# Designing a nanobody against a Herpetosiphon deacylase

The target was an NAD-dependent protein deacylase from Herpetosiphon. The site was a set of helices and loops rich in aromatic and aliphatic side chains.

Target sequence: MTELFDQGLIATLRAARSLTILTGAGMSAESGIPTFRDSLTGLWNTFEIEQVASLAGYLQQPQAVWGWYHTHRQQILAVQPNLGHVALAQLEQHISSVTLITQNIDALHQRAGSSNVIELHGTIDTIRCSAGDHGISAWPDQPDLPLCAVCGAPLRPDVVWFGERLDLAKIQAAEFASQTCDVFLAIGTSGLVAPAATFPMTARAHRARLIDLNLEDTPLSRHARHRLRGPAAQLLPALVAATWPEA

Starting nanobody (VHH): QLQLQESGPGLVKPSETLSLTCTVSGGFIEGYNYFWGWIRQPPGKGLEWIGDIFFNGIAFYNPSLENRVTISVDTSKNQFSLKLSSVTAADTAVYYCARIFSSALFGPYIDVRGQGTLVTVSS

In silico complex, binder last:
């Protein structure tokens, strides 16, 4: 167990007072959640997402697209957070300040017990009006298209779609956490998703120790002080156990 | 309507530096939703990602090219650029600039692309 981890890495985590974590699709894929993300080689292939990931596509076929998202949410509800999610939540017991920034929409971090989570791309847990600001409500877990009680328009997933602006307050919180941490841990990210992929670089520029955990090297990996290769569900529990052995 | 246009020399001598500029019109480079990237297609081959840049200057590069590539951005001119040093005949390709968007479900994809410009490396 400890032979897999550099003693410098362990010492860094033991001394850390402020940890910022960035998680990507790889973290959720290890729990069995389907992903549609392409590799770097798939970047060149135009993929038409307009029908399921834009407001216009939704409004053209709202019941069909709602059904697609309902099915996807049911898949998320059918799985559990993996041991990697649990290990990240456990870090809050050892490090004074832990901020978790996620590209994922599945809320598995919160289900595992993480308390300070920034969901940059929104969440599959809530819905809002497609036509205006008429509040946010819980996902109704029904196959039939829900309608806004205020205006009658379809309700929509509270996720960021093609062409939609990110929440500036979430971006600013993520930037602040990245600028002020001692250690930045990037997990399962490709280096291709804006703005999330820039936060490890921001942390490094502000002298944080950057740790990259992924199945394979990415464009981010060369900038990391420590590189861990393998499944997050295996490496993260092992890292926590090596860094803070239980009594 | 956002448009991207590549510009720069179409002929570069071996060992010299290939230099291209992408001019963005109908929208702004400054913003949090996008990376701005360069891709290329050598004759008879598939597309190859070169690298991309965020509006604040943070860039990521294809590991196979990273020792020779620099991407930069000038938000005041609404432009970003590519420099590829020490070129050889293998660098002959159609070069495209692109805006790269990611969704949580579908990952990164090119949502706007330039028309492309052929750059030939030849003595």
């Amino acid at each position: 167990m400890t032979e897999l981890f550099d003693q410098g890495l362990i010492a860094t985590l033991r001394a850390a007072r402020s940890l910022t974590i960035l998680t990507g699709a790889g973290m959720s894929a290890e729990s069995g959640i389907p992903t549609f993300r392409d590799s770097l080689t798939g970047l060149w292939n135009t993929f038409e997402i307009e029908q399921v990931a834009s407001l216009a596509g939704y409004l053209q076929q709202p019941q069909a697209v709602w059904g697609w998202y309902h099915t996807h949410r049911q898949q998320i509800l059918a799985v559990q957070p993996n041991l990697g999610h649990v290990a990240l939540a456990q870090l809050e017991q050892h490090i004074s300040s832990v901020t978790l920034i996620t590209q994922n929409i599945d809320a598995l971090h919160q289900r595992a017990g993480s308390s300070n989570v920034i969901e940059l791309h929104g969440t599959i847990d809530t819905i809002r009006c497609s036509a205006g600001d008429h509040g946010i409500s819980a996902w109704p877990d029904q196959p039939d298209l829900p309608l806004c009680a205020v205006c009658g328009a379809p309700l929509r997933p509270d996720v960021v779609w093609f062409g939609e602006r990110l929440d500036l307050a979430k971006i600013q919180a993520a930037e602040f956490a990245s600028q002020t941490c001692d250690v930045f841990l990037a997990i399962g990210t490709s280096g291709l998703v804006a703005p999330a992929a820039t936060f490890p670089m921001t942390a490094r520029a502000h002298r944080a120790r950057l740790i990259d955990l992924n199945l394979e090297d990415t464009p981010l990996s060369r900038h990391a002080r420590h590189r861990l290769r393998g499944p997050a569900a295996q490496l993260l529990p092992a890292l926590v156990a090596a860094t803070w052995p239980e009594a | 309507q956002l448009q991207l246009q590549e510009s720069g020399p179409g002929l570069v001598k071996p060992s010299e530096t290939l230099s291209l500029t992408c001019t963005v019109s109908g929208g702004f480079i400054e913003g949090y939703n996008y990376f701005w990237g360069w891709i290329r297609q050598p004759p008879g081959k598939g597309l190859e990602w070169i690298g991309d840049i965020f509006f604040n200057g943070i860039a990521f590069y294809n590991p196979s090219l990273e020792n020779r590539v620099t991407i930069s951005v000038d938000t005041s001119k609404n432009q970003f650029s590519l420099k590829l040093s020490s070129v050889t005949a293998a660098d002959t390709a159609v070069y495209y600039c692109a805006r790269i968007f990611s969704s949580a479900l579908f990952g990164p994809y090119i949502d706007v692309r330039g028309q492309g410009t052929l750059v030939t490396v030849s003595s």

All structures and effects on binding here were computed predictions, not measurements. Numbering runs sequentially along each chain, without an antibody scheme.

Initially, the binder's CDR3 reached toward target Trp68 and Phe162, while CDR1 and CDR2 covered the region around target Ala194. Each round was compared with the parent sequence, meaning the best design up to that point.

## CDR3 and CDR1 around target Phe162 and Glu164

In round 1, the binder with Y34I/F101Y/S102D/D111I was predicted to bind far less avidly than the starting sequence. It could not be placed reliably on the target. Binder Ser102 had rested against target Val193, a greasy neighbour for an aspartate, but any of the four changes could have been responsible.

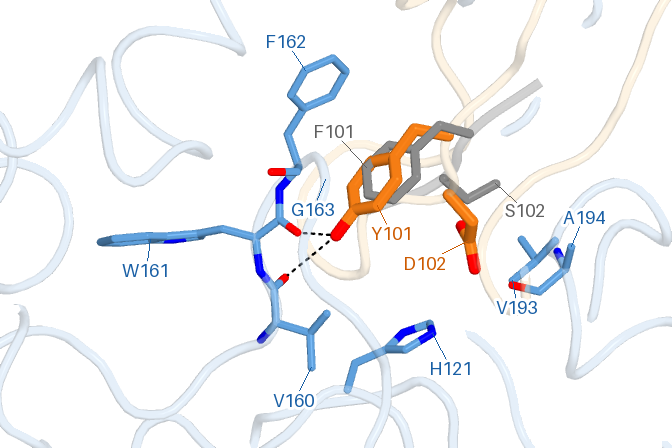
F101Y and S102D near target Trp161, Phe162 and Val193, with old side chains gray, new ones orange and target residues blue. Each close-up shows one of several predicted models, with close polar atoms joined by dashes; only those that persist from model to model count as bonds in the text.

Round 2, F101L/D111W, came out as a predicted improvement and became the parent sequence. Binder Leu101 kept target Phe162 but gave up Trp161. Binder Trp111 met Phe162 as the aspartate had, plausibly suiting that ring better than a charge did. Binder Ala104 also gained a backbone hydrogen bond with target Val160. Neither change was tested alone.

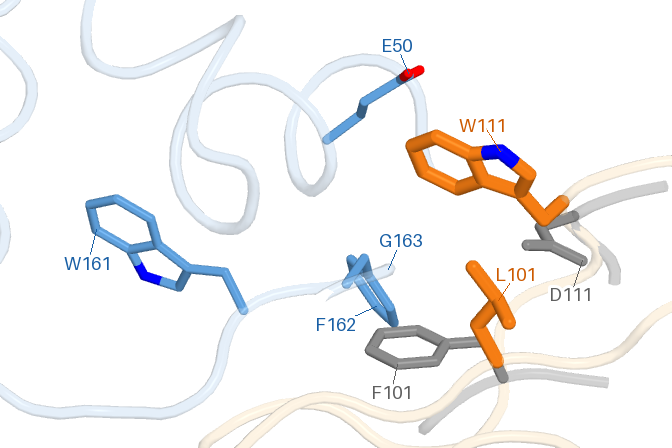
F101L and D111W beside target Glu50, Trp161 and Phe162.

For round 3's N33M variant, modelled binding deteriorated sharply. Binder Asn33 had hydrogen-bonded to the backbone of target Glu164 while touching Leu166. Methionine kept only the Leu166 contact, and the CDR3 bond to target Val160 disappeared too. The amide seemed to supply an anchor that nonpolar packing could not replace.

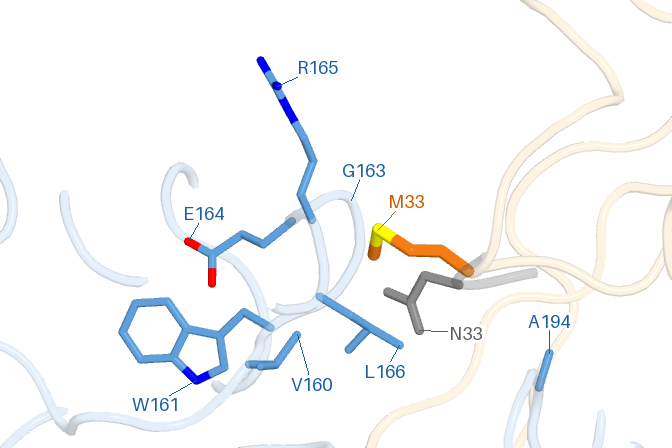
N33M beside target Glu164, Arg165 and Leu166.

With N33R/S103Y in round 4, the binder was expected to bind much less avidly than its parent. No dependable complex emerged. Losing the Asn33 amide may have sufficed, though a tyrosine could also have crowded target Trp161 and Phe162, where binder Ser103 had sat.

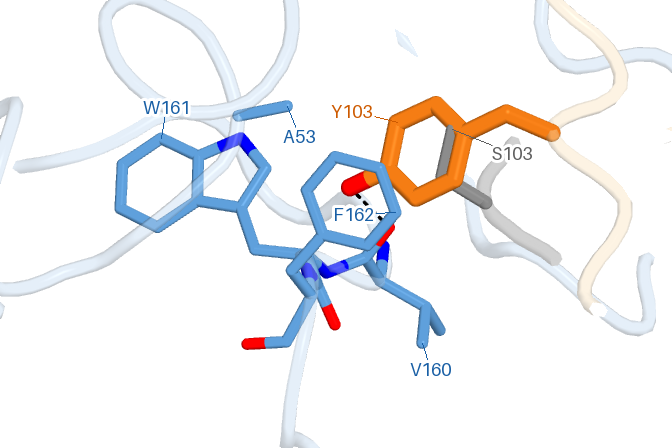
S103Y near target Val160, Trp161 and Phe162.

Round 5, A104Y, amounted to a predicted setback. Binder Tyr104 kept target Val159 and reached Tyr69 and Ile105, but the backbone bond to Val160 was lost. Binder Leu105 also lost its contacts with target Tyr69 and Ile105, so the new ring apparently displaced a neighbour from space already filled.

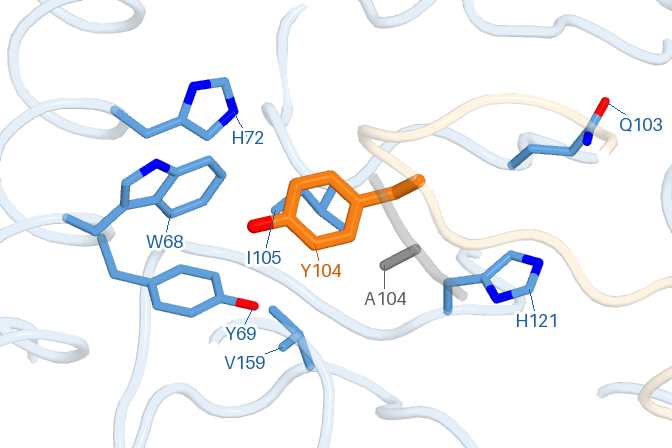
A104Y among target Tyr69, Ile105 and Val159.

For G31S/L101W/Y109I/I110V in round 6, predicted binding improved, and all four changes were carried forward. Binder Trp101 spanned target Ala53, Trp161 and Phe162, where leucine had reached only Phe162. Binder Val110 touched target Trp44 and formed a backbone hydrogen bond with Asn45. Binder Ile109 settled against target Asn45 and Ile49, giving up the tyrosine's bond to Glu50, while binder position 31 still made no lasting contact. Broader aromatic packing and the new backbone pairing may have outweighed the losses, which included the bond to target Val160.

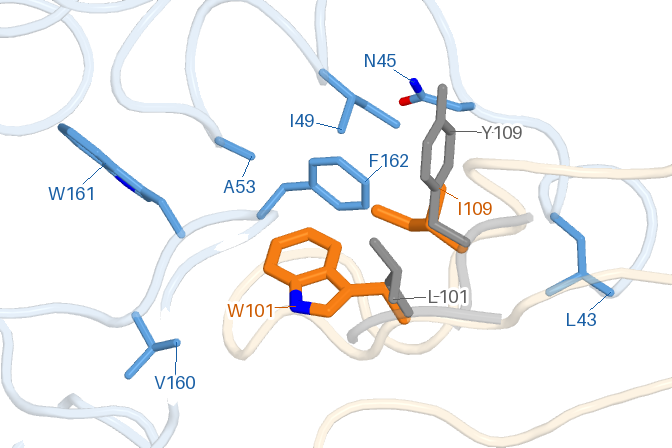
Y109I and L101W with target Asn45, Ile49, Trp161 and Phe162.

## CDR1 and CDR2 along target Ile171 and Met201

In round 7, the binder carrying F35Y/F60L/S102E/W111D was predicted to bind far more weakly, and its placement was uncertain. In the parent, binder Phe35 lay on the largely nonpolar target stretch from Leu192 to Thr198, and binder Trp111 touched target Ile49, Glu50 and Phe162. A hydroxyl on that stretch or an acid beside Glu50 could each have been costly.

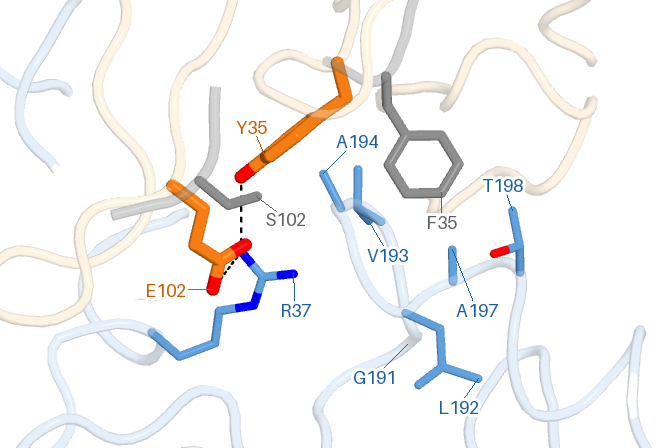
F35Y and S102E near target Leu192, Val193 and Ala194.

The computed verdict on round 8, Y32D/F60W/P108G/W111K, was a large setback. There was no trustworthy structure to interpret. The changes replaced side chains that had all been packing, including binder Tyr32 on target Ile171 and binder Pro108 on target Leu192. Glycine may also have loosened CDR3.

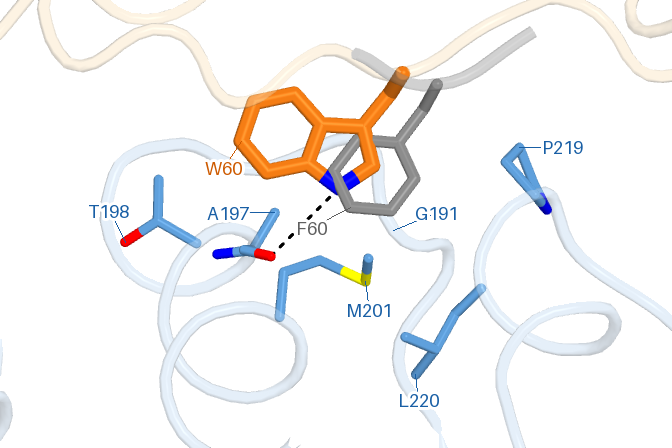
F60W beside target Ala197, Met201, Pro219 and Leu220.

For N33L/F60L in round 9, modelled binding fell steeply. Binder Leu33 touched target Glu164 and Leu166, but its side chain could not hydrogen-bond. Binder Phe60 had covered target Ala197, Met201, Pro219 and Leu220, whereas leucine met only Gly191. The lost amide echoed round 3, leaving the cost of F60L unclear.

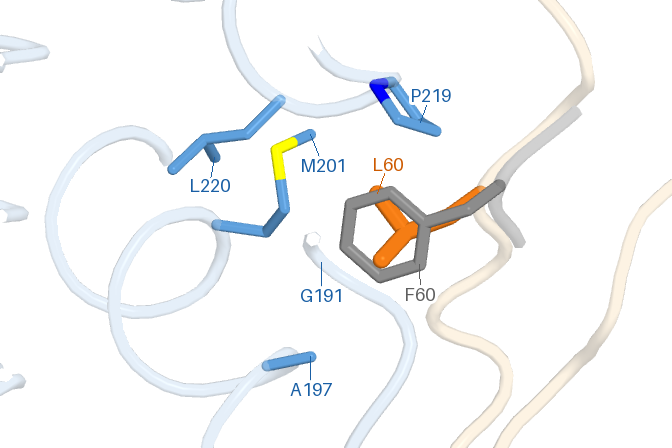
F60L with target Gly191, Ala197 and Met201.

The round 10 binder, N33H/F54M, was expected to bind far less avidly, and no reliable arrangement was found. Histidine can donate a hydrogen bond, but perhaps not with the geometry that target Glu164 required. Removing the binder's Phe54 ring from target Ala194, Pro195 and Thr198 could also have contributed.

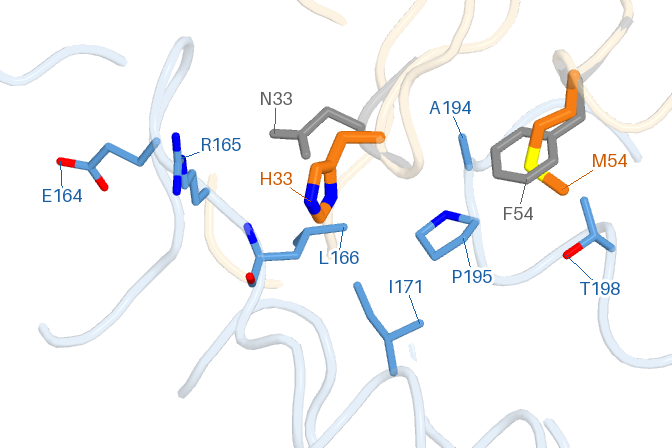
N33H and F54M, overlaid on the parent's pose, near target Glu164, Leu166, Pro195 and Thr198.

## The CDR3 tip near target Trp68

Round 11, F106H, was a major predicted setback. Binder Phe106 had nestled among target Phe36, Ile49, Val52 and Trp68. Histidine kept most of these neighbours and added a hydrogen bond to target Tyr69, but lost Phe36. That bond probably could not repay the cost of burying a polar ring in so hydrophobic a pocket.

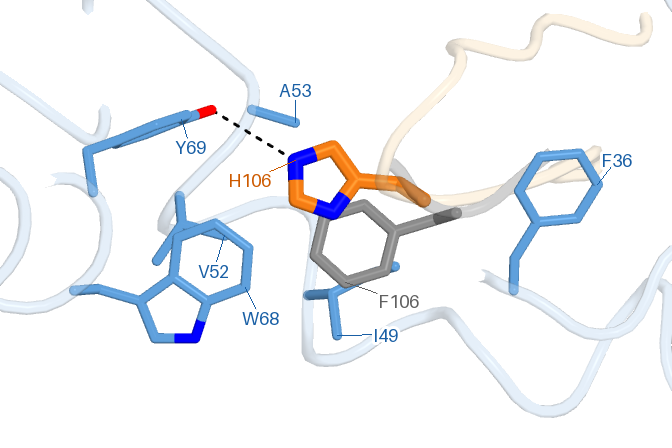
F106H among target Phe36, Val52, Trp68 and Tyr69.

## The CDR1 and CDR2 aromatics

For Y32H/F60L in round 12, predicted binding deteriorated. Binder His32 still touched target Ile171. Binder Leu60 retained target Ala197, Met201 and Pro219, but traded Leu220 for Gly191. Phenylalanine may have filled this patch better, although the histidine could share the blame.

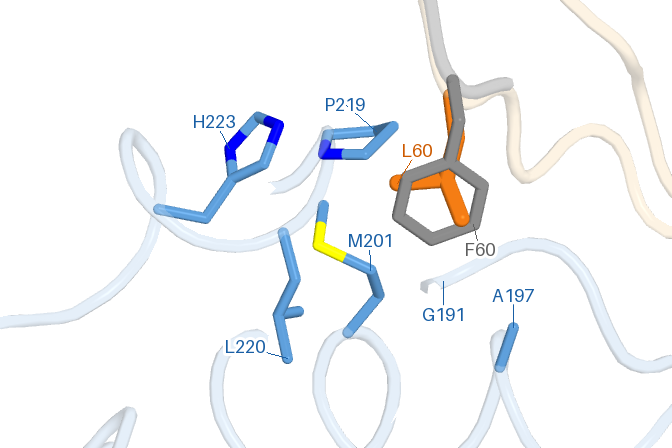
F60L near target Gly191, Met201, Pro219 and Leu220.

## CDR3 between target Val193 and Gln103

With S102G in round 13, the binder was predicted to bind more avidly, and it became the parent sequence. Binder Ser102 had touched target Val193 and hydrogen-bonded to the Ala194 backbone, whereas glycine only grazed target His121 and Val193. Meanwhile, binder Ala104 moved from target Ile105 to Ala25, Gln103 and Asn104. The benefit presumably came from letting the loop reseat, since glycine itself made less contact.

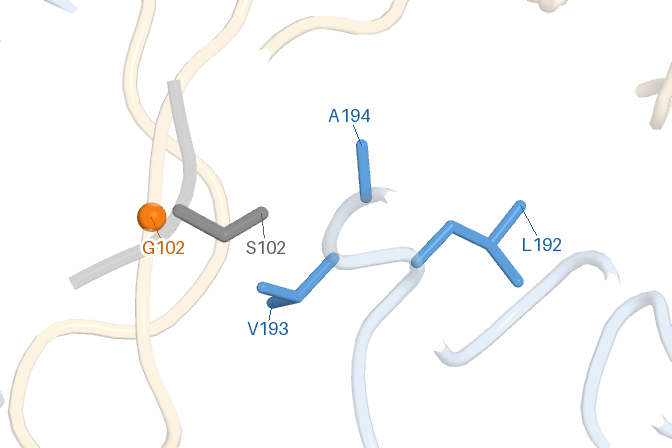
S102G beside target Leu192, Val193 and Ala194.

Round 14, Y34Q/A104S/F106V/P108H, registered as a large computed setback, with no credible docking. Valine would have filled less of the pocket at target Trp68. The other changes put more polar groups where the binder had leaned on target Phe162, Ala25 and Leu192. Their effects could not be separated.

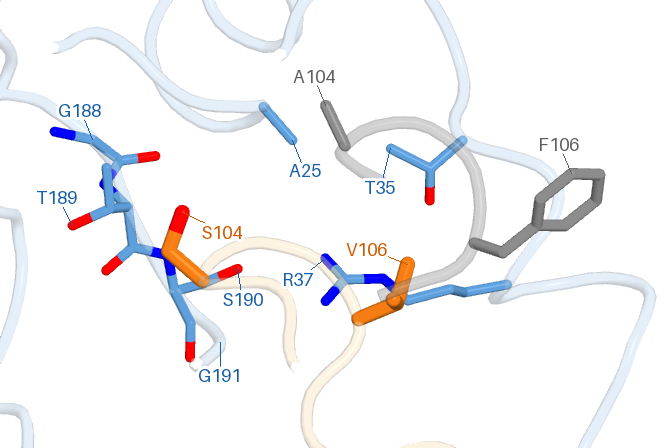
F106V and A104S, overlaid on the parent's pose, with target Ala25, Thr35 and Arg37.

For W101F/G102S/L105I/W111D in round 15, modelled binding deteriorated greatly. Binder positions 101 and 111 each kept only target Phe162. Binder Ile105 exchanged target His72 for Tyr69 and Ile105, and binder Ser102 hydrogen-bonded to the target backbone at Leu192 and Ala194. Those bonds apparently did not compensate for giving up the tryptophans and the glycine.

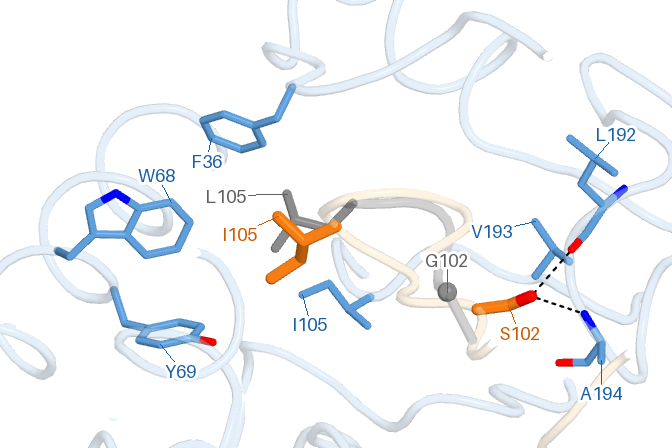
L105I and G102S with target Trp68, Tyr69, Leu192 and Ala194.

In round 16, the S103V binder was expected to bind less avidly than its parent. Binder Val103 pressed against target His121, which serine had only brushed. Farther along the loop, however, binder Val110 lost its backbone bond with target Asn45, suggesting that the branched side chain shifted CDR3.

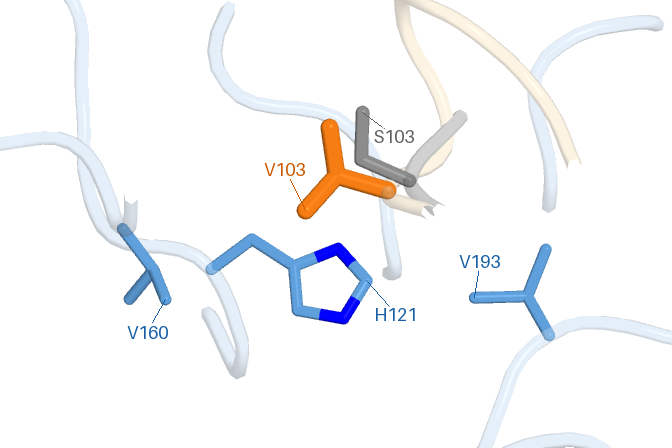
S103V near target His121, Val160 and Val193.

Round 17, A104T/W111Y, worked out as a predicted setback. Binder Thr104 gained a hydrogen bond to the backbone of target Gln103 but lost Asn104. Binder Tyr111 lay on target Leu43 and Trp44, abandoning the tryptophan's contacts with Asn45, Ile49, Glu50 and Phe162. That relocation was a plausible cause, though it was not isolated.

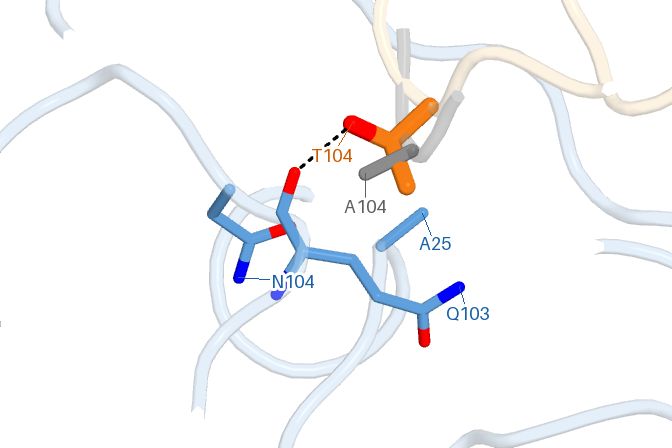
A104T beside target Ala25, Gln103 and Asn104.

## The interface as a whole

The best design came from round 13. It carried G31S/F101W/S102G/Y109I/I110V/D111W and was predicted to bind far better than the starting nanobody.

Final sequence: QLQLQESGPGLVKPSETLSLTCTVSGGFIESYNYFWGWIRQPPGKGLEWIGDIFFNGIAFYNPSLENRVTISVDTSKNQFSLKLSSVTAADTAVYYCARIWGSALFGPIVWVRGQGTLVTVSS

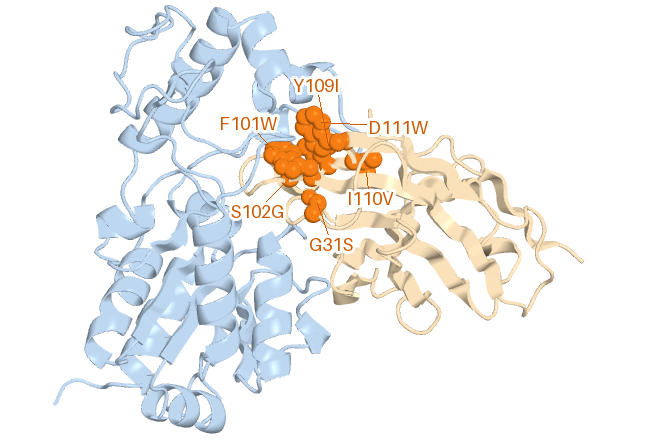
The whole final complex, with the target pale blue, the binder pale orange and side chains that differ from the start as orange spheres.

The predictions favored a CDR3 that combined large hydrophobic residues with a compact stretch. Binder Trp101 and Trp111 both met target Phe162, binder Leu105 and Phe106 occupied the pocket at target Phe36 and Trp68, and binder Ile109 and Val110 ran alongside target Asn45. The tryptophans, Ile109 and Val110 arrived in combined changes, so their individual worth remained uncertain. Single changes supported phenylalanine at binder position 106 and small residues at 102 to 104, namely glycine, serine and alanine.

Outside CDR3, the predictions favored keeping binder Asn33 for its bond to the target Glu164 backbone. With less direct evidence, they also favored binder Tyr32 on target Ile171, and binder Phe35, Phe54 and Phe60 on the nonpolar surface around target Ala197.

They argued against replacing the Asn33 amide, adding bulk at binder positions 102 to 104, or trading hydrophobic packing for polar groups, even when the trade offered a new hydrogen bond.